# Shaping a minibinder for a phage XkdN-like protein

The site on this target, a phage XkdN-like protein from Bacillota, poses a problem of mixed chemistry. Across two helices and the loop between them, methionines and valines lie among amides, acids and backbone polar groups. A binder has to cover the greasy side chains while leaving each polar group either a partner or access to water. All structures and outcomes here are model predictions, and none comes from an experiment.

Target sequence: MSQVYGPLTLPSGKVIKFRNPTGLDRMNVTQMVPMDQDNVVTGSLLINLYVQAKVVTEVDGKVPDPNYKNLFNEWNDMDVQYYQAVHSEMFGMTEAKMADAKEKAAFLLGNSTSTDGFSSQSLASAPSTDGSASTAI

Starting minibinder, 66 residues: MTFSEMEKAGFSEAEFQYIIDLSRSALRIKLRMARAAGDEPAAERIERFIRSLPPRFREQFEELLQ

Modelled complex:
């Protein structure tokens, strides 16, 4: 069962509803977005955008086209940015959630799990924290 | 846009690392699914892409080659 959120009124007055994103949503979107030398950066950003589009269930009271890749094509840019901000606040990895995940990972590694092959300090993907701490946020 | 081009574009270090992390997560999914489907050409394409990266970027993706 999927929880539906909304109505959300966007800056232009457009009104939307959307559901919870799932890991399957992200996996399906990721599989279809090409990533190679020329589009690795844009592809990574498109995956987030397409997940955000995929979960929209209503636009102005109507069910949107199932081809979610086209959803934002005619939205004004501020509506897209505003929706992305709301989506990220609701479903994104906030700093508090990231800090909690880091603590949980450290606890699990301390309990001698079989994951040691990729748990070296160089593998800790988030906090590379080389000497450039001044560049974060 | 390539990682090198993004690096030149003046993004903050945090923004740049965020894109790297997204890319690694996405490539992990793609590689896993290609192997599950038995699609070795797709898996090799992804591995070749990773190996073609400049060393400073490639090191952040090397776990995927194993």
């Amino acid at each position: 069962m999927s929880q539906v959120y909304g109505p959300l009124t966007l800056p232009s007055g457009k009104v939307i509803k959307f559901r919870n994103p799932t890991g399957l949503d992200r996996m399906n979107v990721t599989q279809m977005v090409p990533m190679d030398q020329d589009n690795v950066v844009t592809g990574s950003l498109l995956i987030n955008l397409y997940v955000q589009a995929k979960v929209v269930t209503e636009v102005d009271g109507k069910v949107p086209d199932p081809n979610y890749k086209n959803l934002f094509n005619e939205w004004n840019d501020m509506d897209v940015q505003y929706y992305q901000a709301v989506h990220s606040e609701m479903f994104g990895m906030t700093e508090a959630k990231m800090a909690d995940a880091k603590e949980k990972a450290a606890f699990l590694l301390g309990n001698s799990t079989s994951t040691d092959g990729f748990s070296s300090q160089s593998l800790a993907s988030a906090p590379s924290t080389d000497g450039s701490a001044s560049t974060a946020i | 846009m390539t990682f090198s081009e993004m690096e030149k574009a003046g993004f903050s270090e945090a923004e740049f690392q965020y894109i790297i992390d997204l890319s690694r997560s996405a490539l992990r999914i793609k590689l896993r699914m290609a192997r599950a489907a038995g699609d070795e050409p797709a898996a090799e394409r992804i591995e070749r892409f990773i190996r073609s990266l400049p060393p400073r970027f490639r090191e952040q993706f090397e776990e995927l080659l194993q």

Each design mutates the running best, at first the starting sequence, and is compared with it.

## The central face of helix 2

Design 1 carries I29T and S52N, and we'd expect its binding to be on par with the running best's. The binder's Ile29 rests against target Met27 and Thr30, and Thr29, also branched at its beta carbon, keeps that contact. On helix 3, Asn52 only grazes target Gln37, as Ser52 does. Neither mutation is kept.

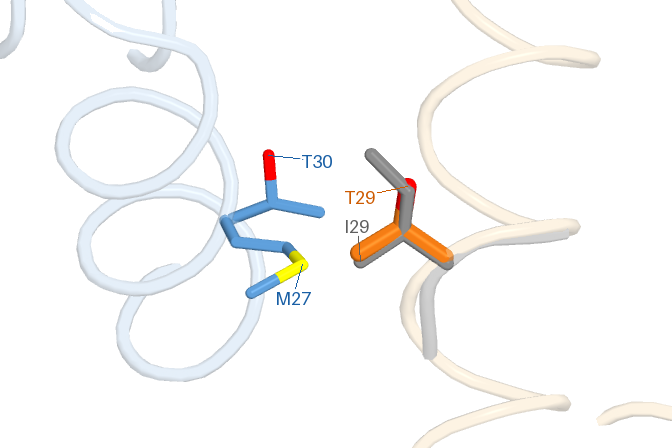
I29T beside target Met27 and Thr30, with the old side chain in gray, the new one in orange and target residues in blue. The close-ups each come from a single predicted structure, whose polar contacts are dashed; the description keeps to bonds found in a majority of the models.

Design 2, with M6I and K30L, is predicted to be a far worse binder than the running best. The binder's Met6 touches target Val41, while Lys30 lies along target Thr30 and Met35 and hydrogen-bonds to the backbone of Thr30 and Val33. Leucine cannot supply those bonds, but the variant has no reliable pose, and either mutation could be responsible.

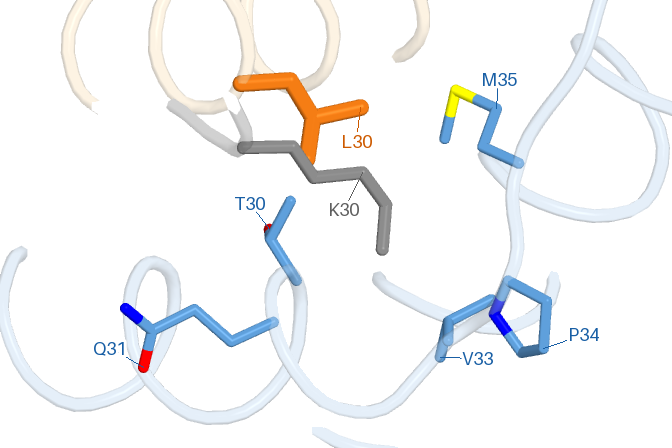
K30L near target Thr30, Val33 and Met35.

For design 3, A26F with K30M, the predicted affinity flag points sharply down. The binder's small Ala26 sits against target Met35, which Lys30 also touches. The new complex cannot be placed with confidence, so crowding by the phenyl ring and loss of lysine's amino group are only plausible causes.

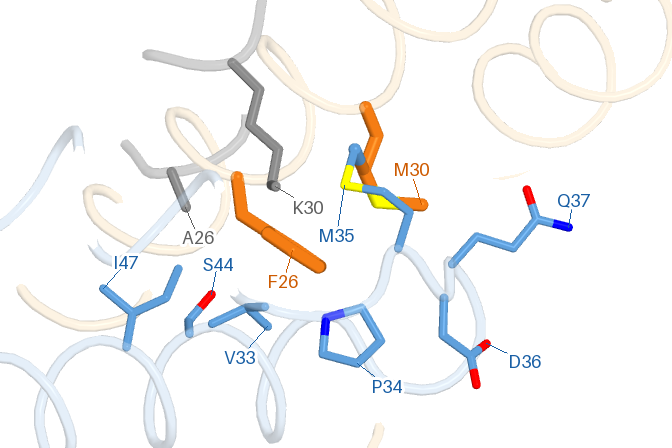
A26F and K30M among target residues including Val33, Met35 and Ser44.

## The N-terminus and the helix 2 face

Think of design 4, F3W, as a downgrade to predicted binding. Phe3, on the binder's helix 1, covers target Val40 and Val41. The larger indole may not fit over these valines, though there is no dependable pose to confirm it.

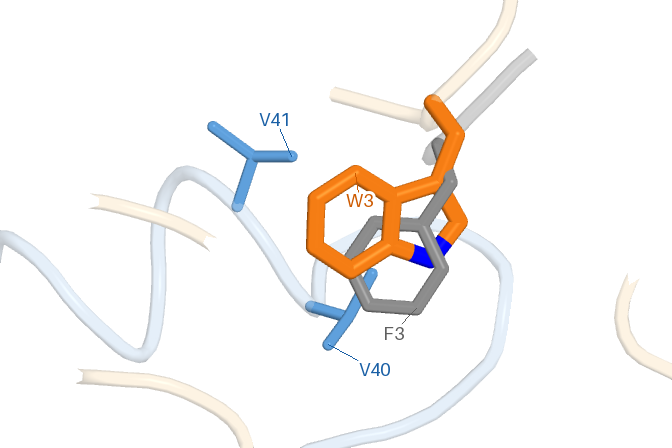
F3W beside target Val40 and Val41.

For design 5, L22Y, we'd expect weaker binding than the running best's. Leu22, on the binder's helix 2, only brushes target Ser44 and Asn48. Tyrosine's placement is uncertain, but the result suggests that a light contact need not mean room for a ring.

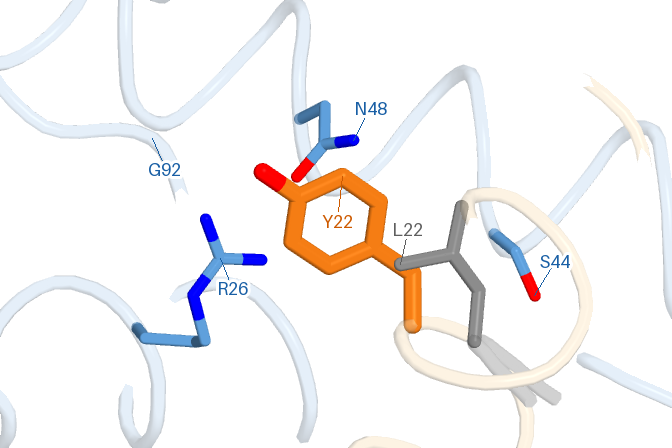
L22Y with target Arg26, Ser44, Asn48 and Gly92.

Design 6, with T2N and A26R, is modelled as a far worse binder. The binder's Thr2 skims target Gln37 and Val41, and Ala26 meets target Met35. No trustworthy pose emerges. A long, charged arginine in alanine's space is the likelier problem, although the pair does not isolate it.

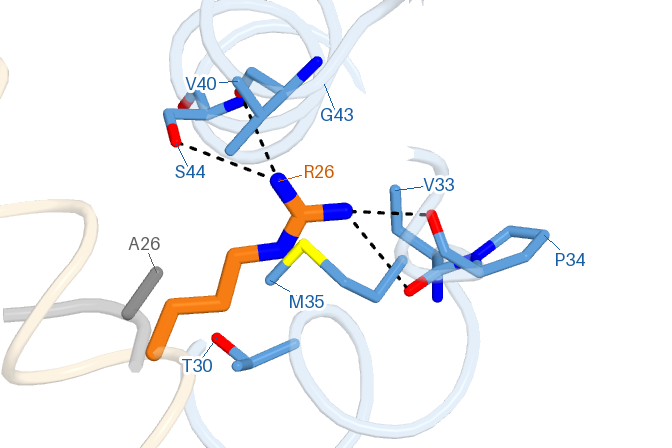
A26R among target residues including Thr30, Met35 and Ser44.

In design 7, M1K with I29Y, predicted affinity goes down. The binder's Met1 leans on target Val41 and pairs its backbone with that of Asp38 and Val41, while Ile29 covers target Met27 and Thr30. Lysine adds charge to one packing contact and tyrosine adds bulk to the other. Either could hurt, and the new contacts are unresolved.

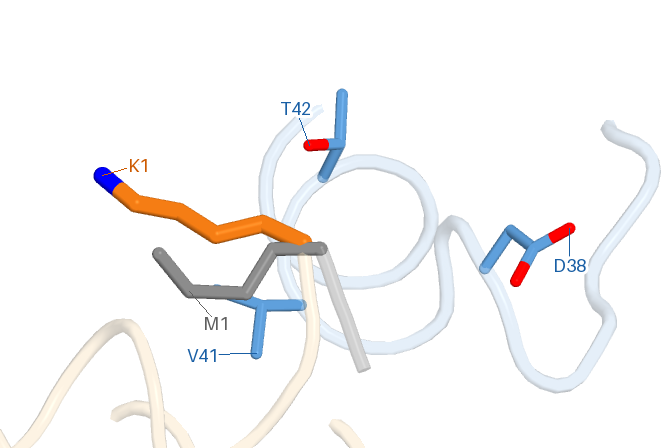
M1K near target Asp38, Val41 and Thr42.

Design 8, Q17R with A26E, amounts to a predicted downgrade. The binder's Gln17 makes no lasting contact with the target, so suspicion falls on placing a carboxylate where Ala26 meets target Met35. The pose is again uncertain, but every larger residue tried at position 26 accompanies a loss, which suggests a tight space.

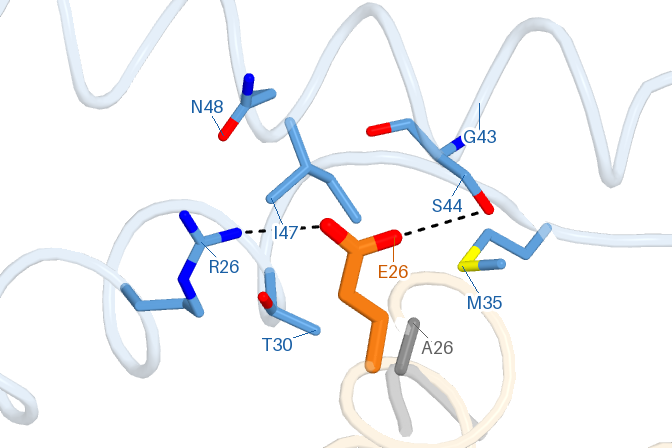
A26E among target residues including Thr30, Met35 and Ile47.

For design 9, M1F with R24L, we'd expect binding to be weaker. The binder's Arg24 has no steady partner on the target, and Met1 lies against target Val41. Flexible methionine may settle there more easily than a rigid ring, but without a reliable pose this is conjecture. The starting sequence remains the running best.

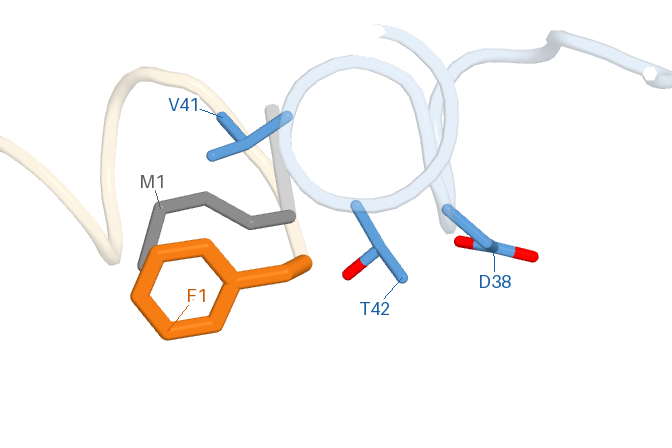
M1F near target Asp38, Val41 and Thr42.

## Helix 4 and the edges of the interface

Design 10, E63D, is predicted to be about as good a binder as the running best. On the binder's helix 4, neither Glu63 nor Asp63 holds a contact with the target, and the charge is unchanged. The mutation is not kept.

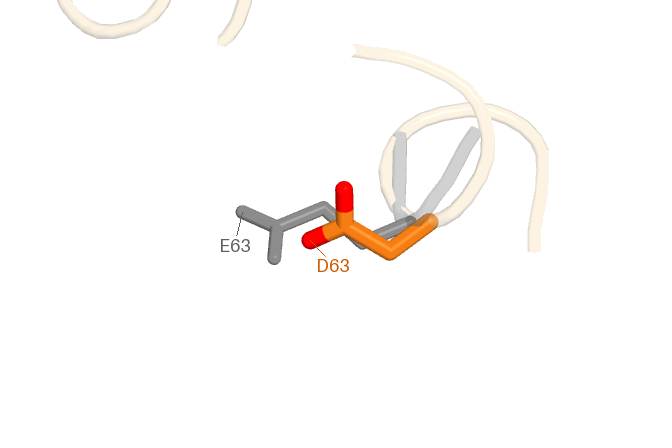
E63D, with the old binder laid onto the new pose and no target residue close enough to draw.

For design 11, I29N, the predicted affinity flag is flat. The binder's Asn29 gives up isoleucine's packing on target Met27 and Thr30 and only grazes Arg26 and Thr30. Elsewhere, binder Met33 reaches target Met27 and binder Leu22 settles on target Ser44, while Met1 loses its backbone bond to target Val41. These shifts may cancel out, and Ile29 stays.

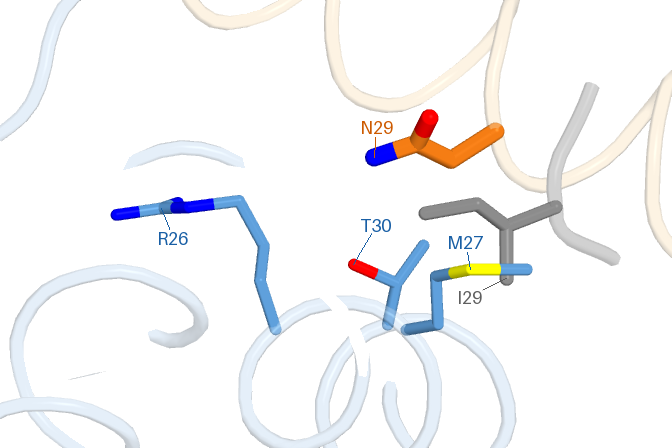
I29N beside target Arg26, Met27 and Thr30.

Think of design 12, S25R with F49L, as an upgrade to predicted binding. The binder's Ser25 has no steady contact, whereas Arg25 lies against target Arg26, apparently tolerating the like charge. On helix 3, Leu49 keeps phenylalanine's contacts with target Asp36 and Gln37 but leaves Val40. The backbone of binder Met1 also gains a hydrogen bond to target Thr42. The benefit could come from the added packing, a closer fit at the target loop, or both. Both mutations enter the running best.

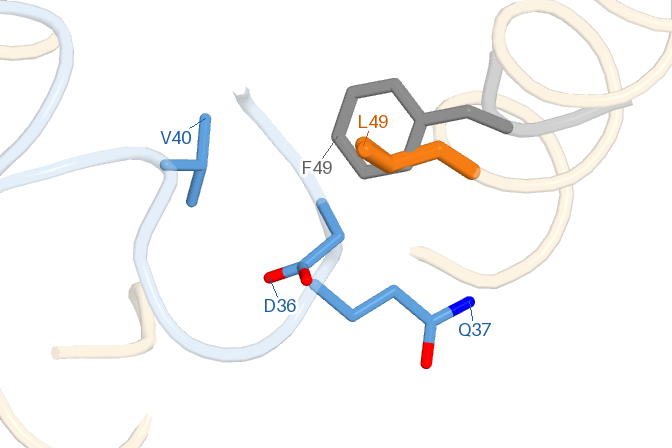
F49L near target Asp36, Gln37 and Val40.

For design 13, I29H, we'd expect weaker binding than the new running best's. The binder's Ile29 now touches target Arg26 as well as Met27 and Thr30. His29 hydrogen-bonds to the Met27 backbone and still meets Met27 and Thr30, but loses Arg26. The new bond may not repay the cost of fitting a polar ring here and stripping away its water.

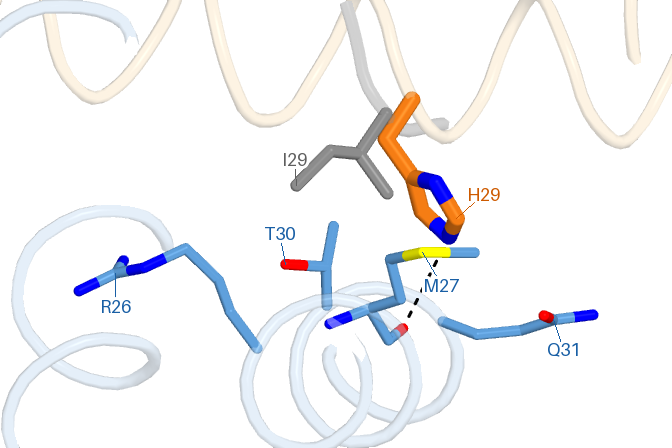
I29H with target Arg26, Met27, Thr30 and Gln31.

## Around target Val41

Design 14, I19V, is predicted to be a better binder than the running best. On the binder's helix 2, Ile19 touches target Val41 and Leu45, while Val19 touches only Val41 in this model. The contacts do not explain the gain, though trimming a carbon may let the neighbouring surfaces sit more comfortably. Val19 is carried forward.

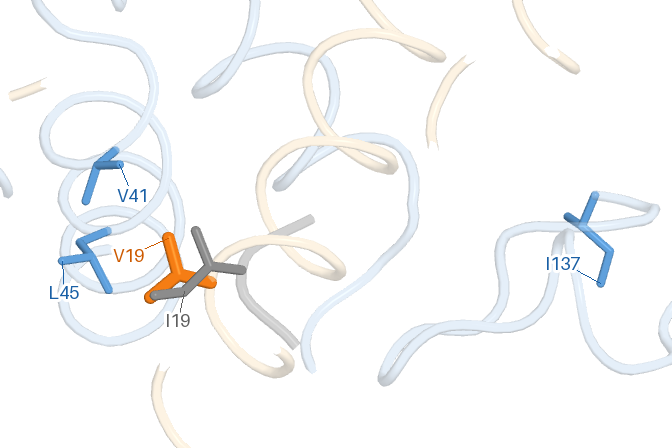
I19V with target Val41, Leu45 and Ile137.

In design 15, F3A with R28T, predicted affinity falls. The binder's Ala3 hardly reaches target Val40 and Val41, which Phe3 covers, and position 28 has no steady contact before or after. Binder Met1 also loses its backbone bonds to target Asp38 and Val40, and binder Leu27 leaves target Met35. The missing ring is the probable cause, and it may help hold the N-terminus in place.

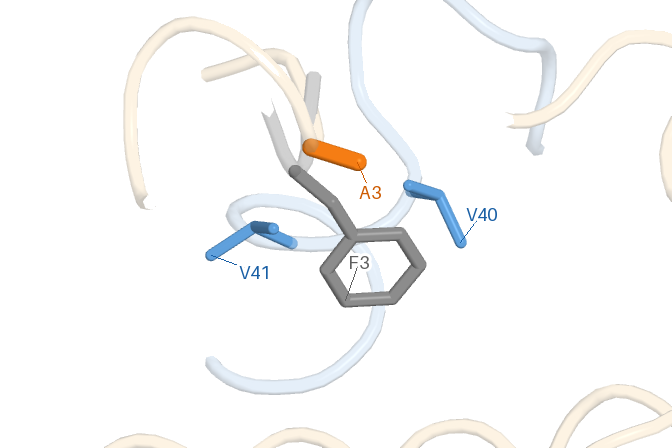
F3A beside target Val40 and Val41.

## The target loop and its flanks

Design 16, K30L with R48N, reads as a downgrade to modelled binding. The binder's Leu30 still rests on target Thr30 and Met35, but lysine's hydrogen bonds to the backbone of Thr30 and Val33 are gone. Binder Ala26 and Leu27 both lose target Met35, and Asn48 drops arginine's faint contact with target Gln37. Packing alone seems a poor substitute for lysine's polar tip, although Lys30 is never mutated by itself.

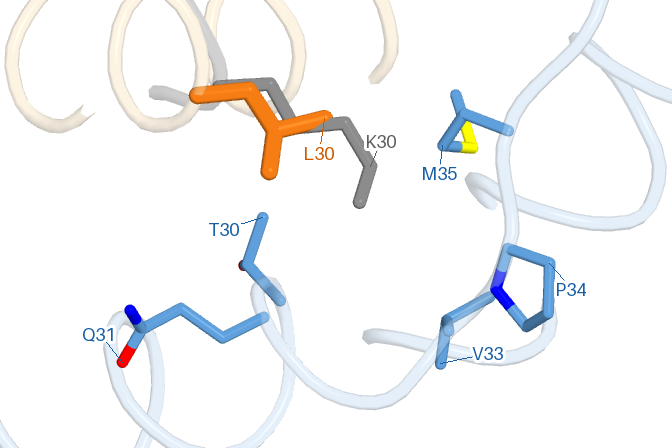
K30L with target Thr30, Gln31, Val33, Pro34 and Met35.

For design 17, T2N with M33L, we'd expect binding to be stronger than the running best's. The binder's Asn2 lies against target Asp38, as Thr2 does by this stage. Leu33 keeps methionine's contact with target Gln31 and adds Met27. That hydrophobic contact is a reasonable explanation, but the pair shares the credit, and both mutations are kept.

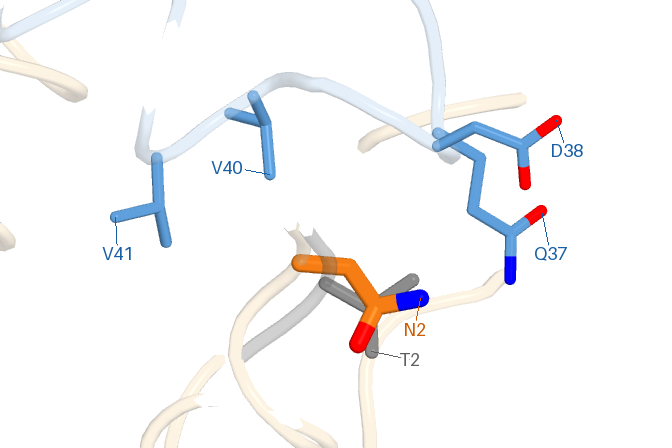
T2N near target Gln37, Asp38, Val40 and Val41.

Design 18, with N2H and L49F, is computed to be a far worse binder. The binder's His2 touches target Gln37 in place of Asp38, and Phe49 trades target Asp36 for Val40 while keeping Gln37. Binder Met1 loses its backbone bond to target Thr42. Both rings now meet Gln37 and may together disturb the fit along the loop.

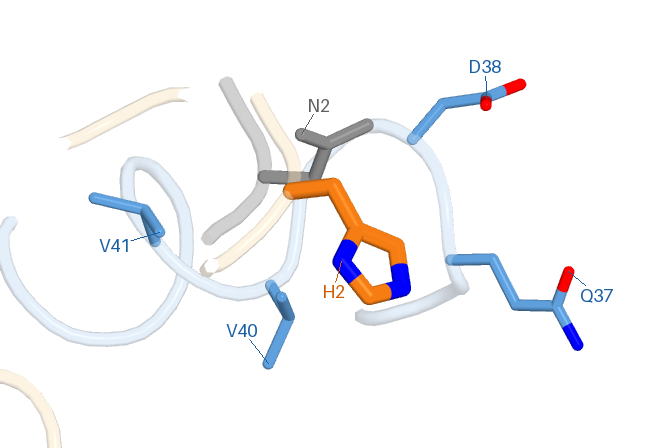
N2H near target Gln37, Asp38, Val40 and Val41.

For design 19, M6Y with L49F, the predicted affinity flag is down. The binder's Tyr6 touches target Val41, as Met6 does. Phe49 again trades target Asp36 for Val40, and binder Asn2 loses target Asp38. A repeated loss with Phe49 suggests that leucine suits this loop better, though tyrosine may contribute. Neither mutation is kept.

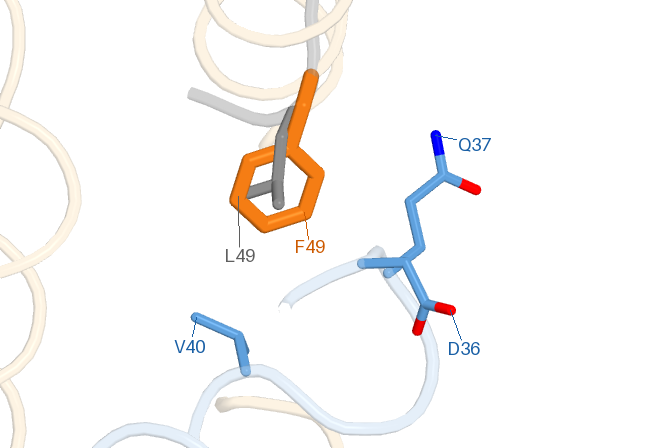
L49F beside target Asp36, Gln37 and Val40.

## The whole interface

The overall best is design 17, which carries T2N, I19V, S25R, M33L and F49L. It is predicted to bind far better than the starting sequence, and its interface is modelled with confidence.

Final sequence: MNFSEMEKAGFSEAEFQYVIDLSRRALRIKLRLARAAGDEPAAERIERLIRSLPPRFREQFEELLQ

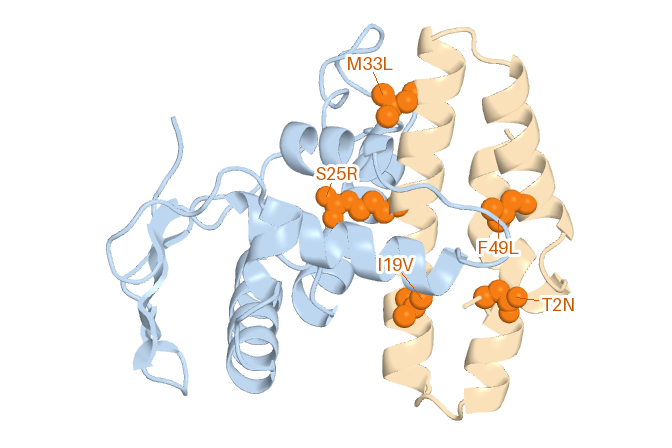
The final complex, with the target in pale blue, the binder in pale orange and side chains that differ from the start as orange spheres.

The predictions favor a binder that surrounds target Val41 with hydrophobic side chains: Met1, Phe3, Met6 and Val19, where valine does better than isoleucine. The backbone of Met1 adds hydrogen bonds to target Asp38, Val40, Val41 and Thr42, with binder Asn2 resting on Asp38.

Along helix 2, they favor a small Ala26 and a nonpolar Leu27 against target Met35, and Lys30 to combine packing with hydrogen bonds to the target backbone. The binder's Arg25, Ile29 and Leu33 cover the target helix from Arg26 to Gln31, and position 29 tolerates threonine or asparagine in the starting background. At the target loop, the favored designs carry Leu49 in place of phenylalanine. The hydroxyl-bearing Tyr18, Ser23 and Ser52 of the binder bond to target Asn48, Ser44 and Gln37 respectively, though no design isolates their value.

The predictions disfavor rings at binder positions 22 and 29, a much smaller or larger residue at 3, anything bulkier at 26, a nonpolar replacement for Lys30, and lysine or phenylalanine at 1. Several of these cautions rest on paired mutations, so they are firmest where a single change shows the loss, as with F3W, L22Y and I29H.